Biochemist: This site on the DUF1818 domain-containing protein from Cyanobacteriota mixes greasy side chains with glutamates and a strand's polar backbone. How does a minibinder cover one kind of surface while satisfying the other?

The target is: MTKQIHQGQGWRLGWDQSEQEFQGLLGTDNWAVELTAAEMQDFSTLLQQLASQMTEMQAHLMPEEALACEAETERVWLEVSGNPQAYSLRLMLISGRRVEGEWSVAATQALLTAIQLLPMTAHQV

The 89-residue starting binder is: MSLAEMYKEFKEAAEMFASKAMKQLAKQGGKLKKSEYSVEKAGEDIYSPKAKYTFVFKDGRKASIIIALEAPEKELEEEFRKMREFGRQ

Structural biologist: All the structures and binding effects I describe are computed, not measured. The binder's third strand pairs with the backbone of target A66, A68, E70 and E72, while its two helices cover the target from Q53 to L61.

Biochemist: The first trial is K52N, in strand 2, where the lysine forms a salt bridge with target E70. Is it tolerated without loss of predicted affinity?

Structural biologist: No, predicted affinity falls sharply, and no reliable binding arrangement emerges. Asparagine is short and neutral, so it probably cannot replace that charge pair.

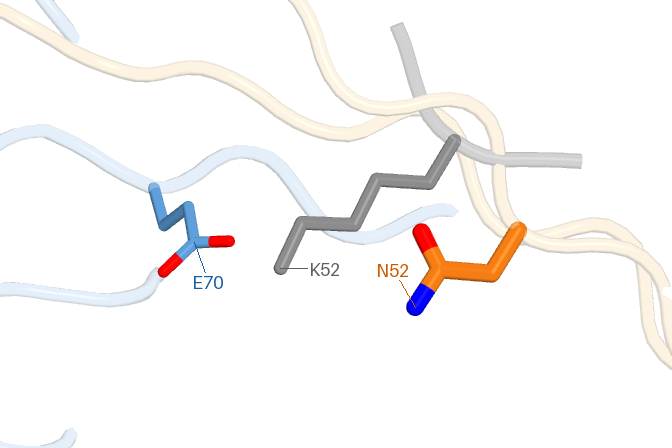
K52N beside target E70, with the old side chain gray, the new one orange and target residues blue. Dashes in these pictures mark polar contacts in a single prediction; some don't hold up in repeat predictions, and the text doesn't count them.

Biochemist: Back on the starting design, binder K20 grazes target E56, K52 pairs with E70, and F86 rests on A59 and L61. Tell me what K20L, K52M and F86Y do to affinity.

Structural biologist: They lower it greatly in the prediction, leaving the binder's placement uncertain. Losing the salt bridge again may be enough, though the three substitutions aren't separated.

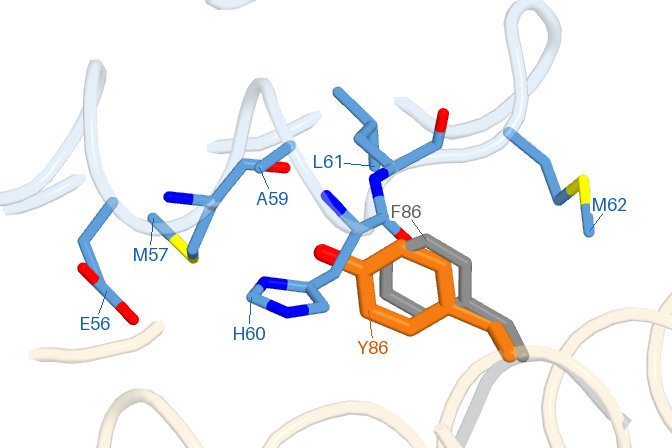
F86Y, laid onto the earlier pose, with target E56, M57, A59, H60, L61 and M62.

Biochemist: Binder K82, in helix 2, has no steady target contact. After K82Q, is binding more or less avid?

Structural biologist: More avid, by prediction, so K82Q stays. The glutamine brushes target H60, and binder F17 gains contact with target A59. The helices may settle better against that loop.

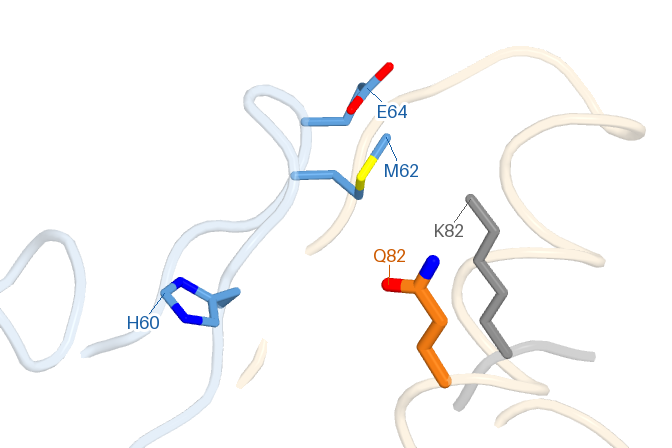
K82Q with target H60, M62 and E64.

Biochemist: In strand 3, binder K62 lies against target E72 and pairs with its backbone, while L69 touches E65. The binder's loop residue E70 grazes target E64. Are K62Q, L69I and E70S tolerated together?

Structural biologist: No, much of the predicted affinity is lost, and there is no dependable pose. Removing a positive charge beside target E72 could contribute, but so could either other substitution.

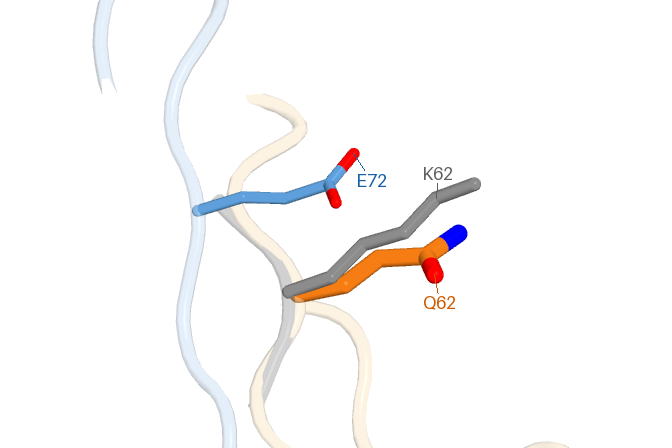
K62Q, laid onto the earlier pose, beside target E72.

Biochemist: Binder I66, in strand 3, shares backbone hydrogen bonding with target A68 and sits against A68 and E70. What does I66F do to affinity?

Structural biologist: It lowers computed affinity steeply, with no convincing complex. Isoleucine's branched side chain favors strands, and it may fit here better than a bulky ring.

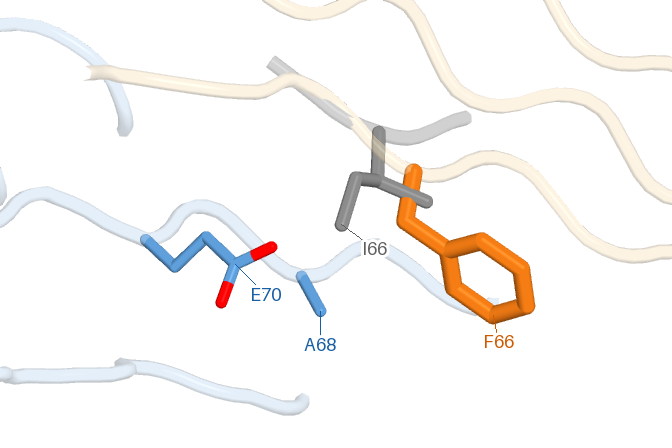
I66F with target A68 and E70.

Biochemist: Binder A26, in helix 1, makes no lasting target contact. Does A26E make binding more or less avid?

Structural biologist: More avid, the prediction suggests, and it joins K82Q in the best design so far. The glutamate has no steady target partner either, so contacts don't explain the gain.

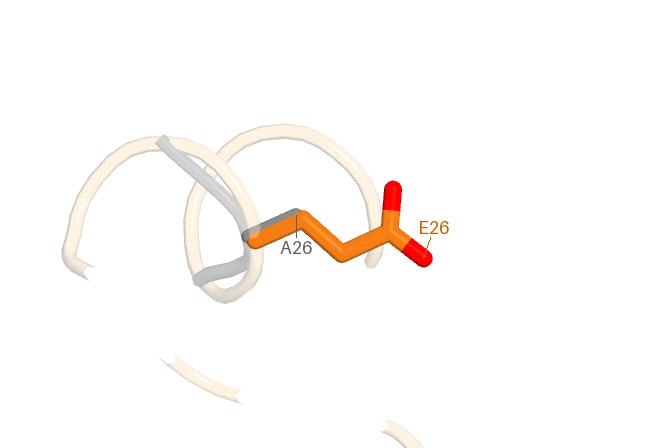
A26E, with no target residue close enough to be drawn.

Biochemist: Binder A21, in helix 1, touches target M57, and F86 now covers M57, Q58 and A59. Does affinity survive A21F with F86T?

Structural biologist: No, it is predicted to drop heavily, and the binder finds no clear position. Phenylalanine might crowd target M57 while threonine leaves it underpacked; either could be responsible.

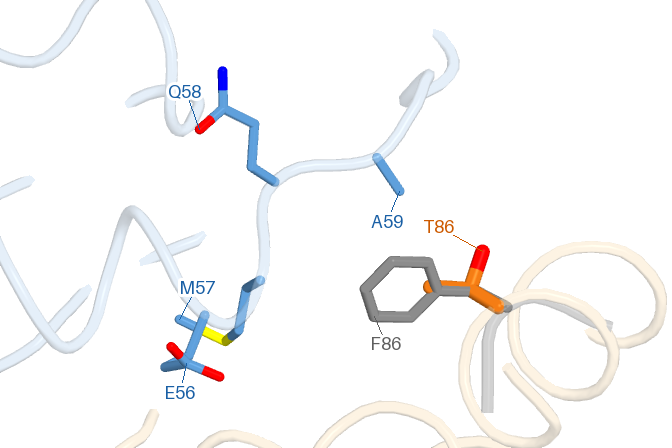
F86T, laid onto the earlier pose, with target E56, M57, Q58 and A59.

Biochemist: Binder Q24, in helix 1, hydrogen-bonds to target S52 and leans on E56. Binder K50, in strand 2, has no steady target contact. Tell me what Q24K with K50Y does to affinity.

Structural biologist: The pair raises predicted affinity greatly, and both carry forward. K24 keeps those contacts and adds a salt bridge to target E56, although binder R61 stops packing against target Q49. The new charge pair is the likely reason, but Y50, still without a target partner, could help indirectly.

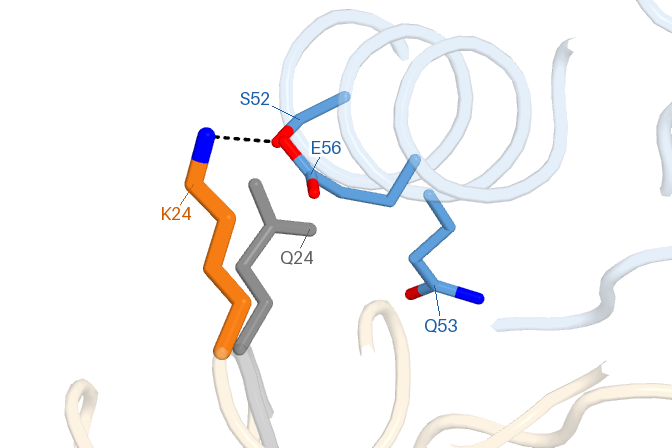
Q24K with target S52, Q53 and E56.

Biochemist: Binder L69 rests against target E65. After L69N, does it bind more or less avidly?

Structural biologist: Far less avidly, as modelled. N69 still touches target E65, but binder E79 no longer does. Perhaps leucine supports the end of strand 3 better than polar asparagine can.

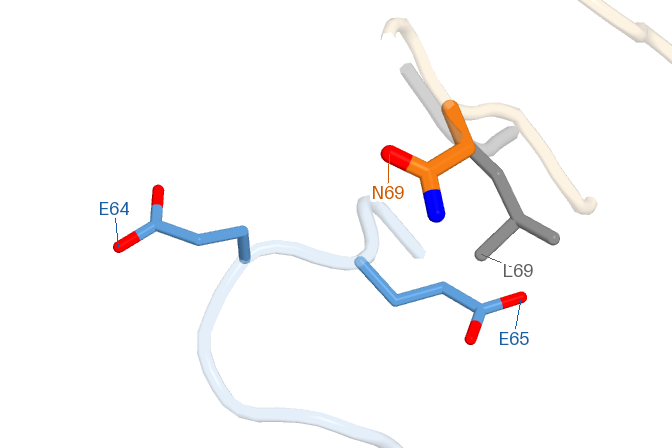
L69N with target E64 and E65.

Biochemist: Binder A63, in strand 3, only skims target Q53, E70 and A71. Is A63E tolerated?

Structural biologist: No, the predicted loss is large. The binder shifts and E63 meets target W11. Binder K62 and I67 lose their packing against target E72 and L67, and binder S64 loses its hydrogen bond to Q53. A larger, negative side chain probably fits poorly beside this acidic strand.

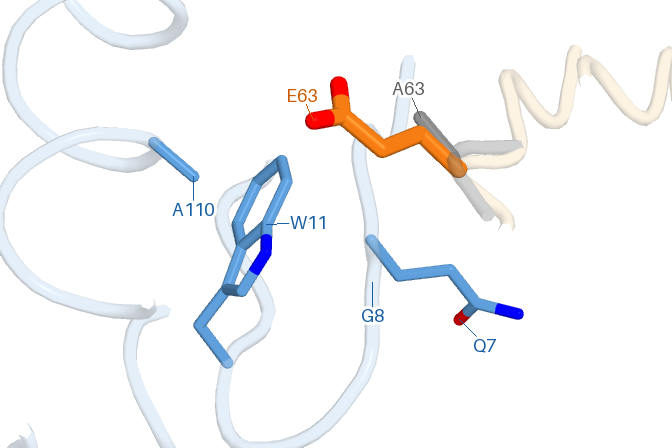
A63E, with the old binder laid onto the new pose, near target Q7, G8, W11 and A110.

Biochemist: What does K62E alone do to affinity, given that the lysine lies along target E72 and pairs with its backbone?

Structural biologist: It lowers expected affinity severely, and no trustworthy pose remains. Glutamate could make the same backbone bonds, so repulsion from target E72 is a likelier cause. A preference for positive charge would also fit the trial containing K62Q.

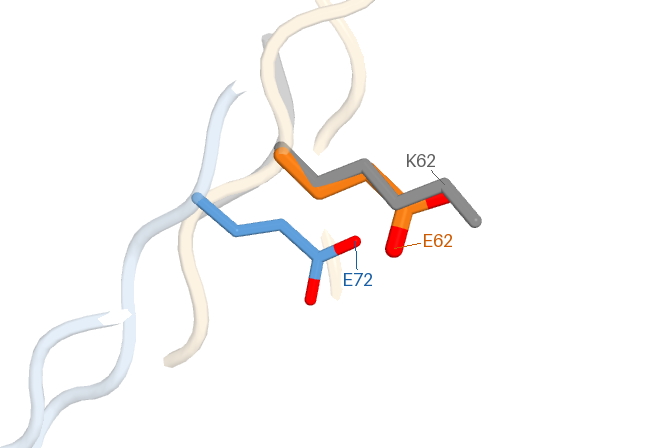
K62E, laid onto the earlier pose, beside target E72.

Biochemist: Binder K20 grazes target E56, and I66 contacts A68 and E70. Binder E79, in helix 2, touches target M62 and E65, close to the negative charges of E64 and E65. Is binding more or less avid after K20Y, I66Y and E79W?

Structural biologist: Much less avid, by prediction. Y20 lies on target E56, Y66 keeps the strand contacts, and W79 retains M62. Binder I65 and M83 gain contacts, but S64, I67 and F86 lose theirs with target Q53, L67 and M57, respectively. Three large aromatics may together distort the fit.

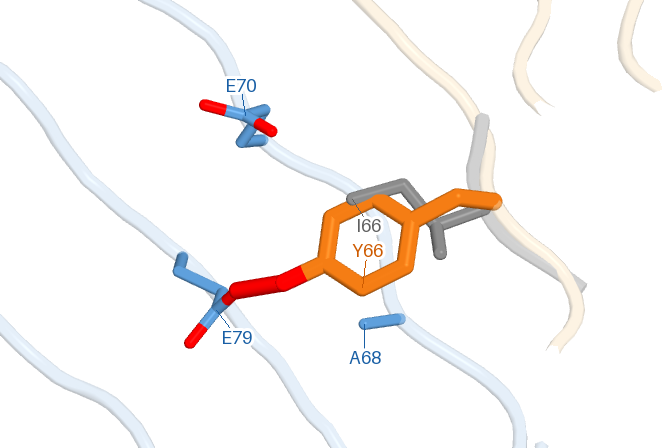
I66Y with the target's A68, E70 and E79.

Biochemist: Binder L69 touches target E65, and F86 covers M57 through A59. Are L69N and F86M tolerated together?

Structural biologist: No, computed affinity falls a long way, with no well-defined complex. L69N already fares badly alone, so this says little about methionine at 86.

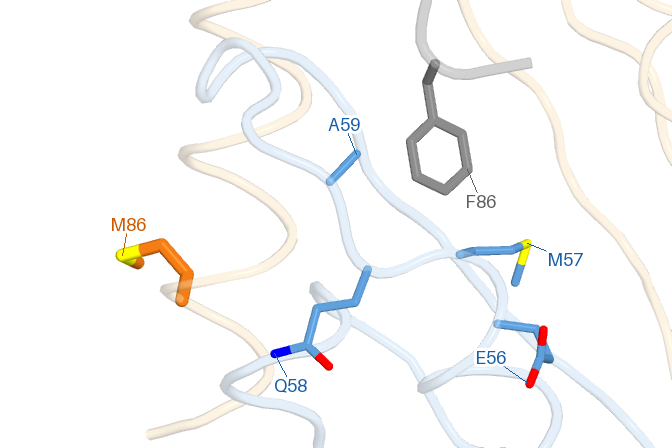
F86M, laid onto the earlier pose, with target E56, M57, Q58 and A59.

Biochemist: Binder F17, in helix 1, now nestles against target M57, L61 and L67. Tell me what F17L does to affinity.

Structural biologist: It lowers modelled affinity sharply. Leucine only skims target E56, M57, A59 and L67, though binder L25 gains contact with Q49. The smaller side chain seems to underfill this hydrophobic patch.

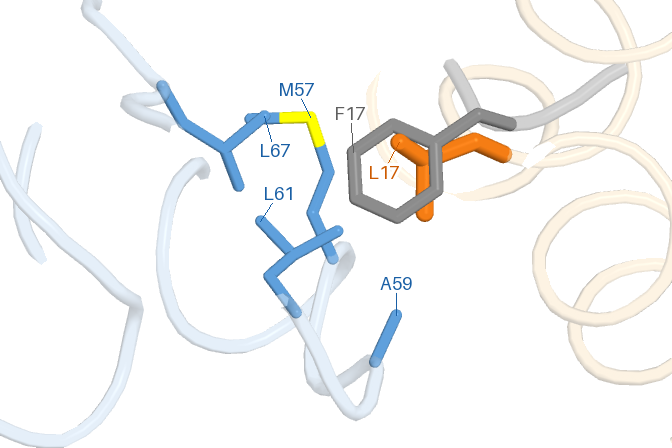
F17L with target M57, A59, L61 and L67.

Biochemist: With F17 on that patch, binder loop residue A71 touches target E64, and binder E79 meets M62 and E65. After F17Y, A71G and E79M, is binding more or less avid?

Structural biologist: More avid in the prediction, and all three are kept. Y17 packs against target M57, M62 and L67 and hydrogen-bonds to the M57 backbone. M79 settles on target L61 and P63, while binder G71 has no steady contact and L69 leaves target E65. The added hydrogen bond and reduced charge repulsion plausibly help, but their shares are unknown.

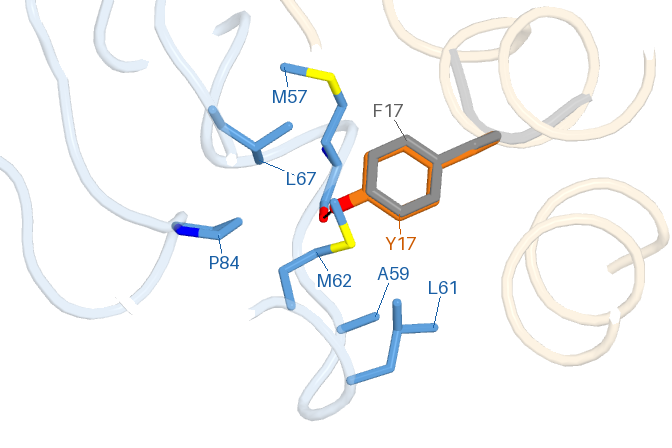
F17Y with target M57, A59, L61, M62, L67 and P84.

Biochemist: Binder L25, in helix 1, lies against target Q53. Is L25E tolerated?

Structural biologist: No, predicted affinity is greatly reduced, and the binder cannot be placed reliably. Partly burying a charge where leucine sat is probably costly.

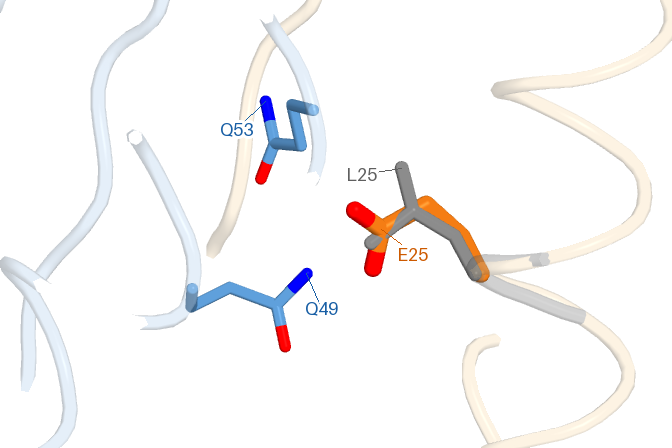
L25E, laid onto the earlier pose, with target Q49 and Q53.

Biochemist: Which design comes out best overall?

Structural biologist: The one carrying F17Y, Q24K, A26E, K50Y, A71G, E79M and K82Q, which is predicted to bind far better than the start.

Its sequence is: MSLAEMYKEFKEAAEMYASKAMKKLEKQGGKLKKSEYSVEKAGEDIYSPYAKYTFVFKDGRKASIIIALEGPEKELEEMFRQMREFGRQ

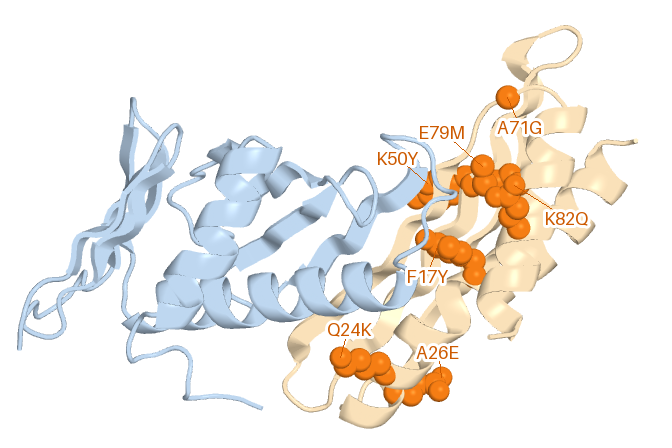
The final complex, with the target pale blue, the binder pale orange and side chains that differ from the start as orange spheres.

Biochemist: So what does this target want from a binder?

Structural biologist: The predictions favor a strand paired to the target's backbone through binder positions 62, 64, 66 and 68, with small A63, branched I66 and hydrophobic L69. They favor lysines at 52 and 62, facing target E70 and E72, and probably at 24, facing E56.

On the binder's helices, they favor an aromatic ring at 17 against target M57 and L67, and leucine at 25 against Q53. Small A21, aromatic F86 and uncharged M79 also look suitable, though that evidence comes only from combined substitutions. They argue against glutamate at binder positions 25, 62 and 63, a bulky ring at 66, asparagine at 52 or 69, and a smaller side chain at 17.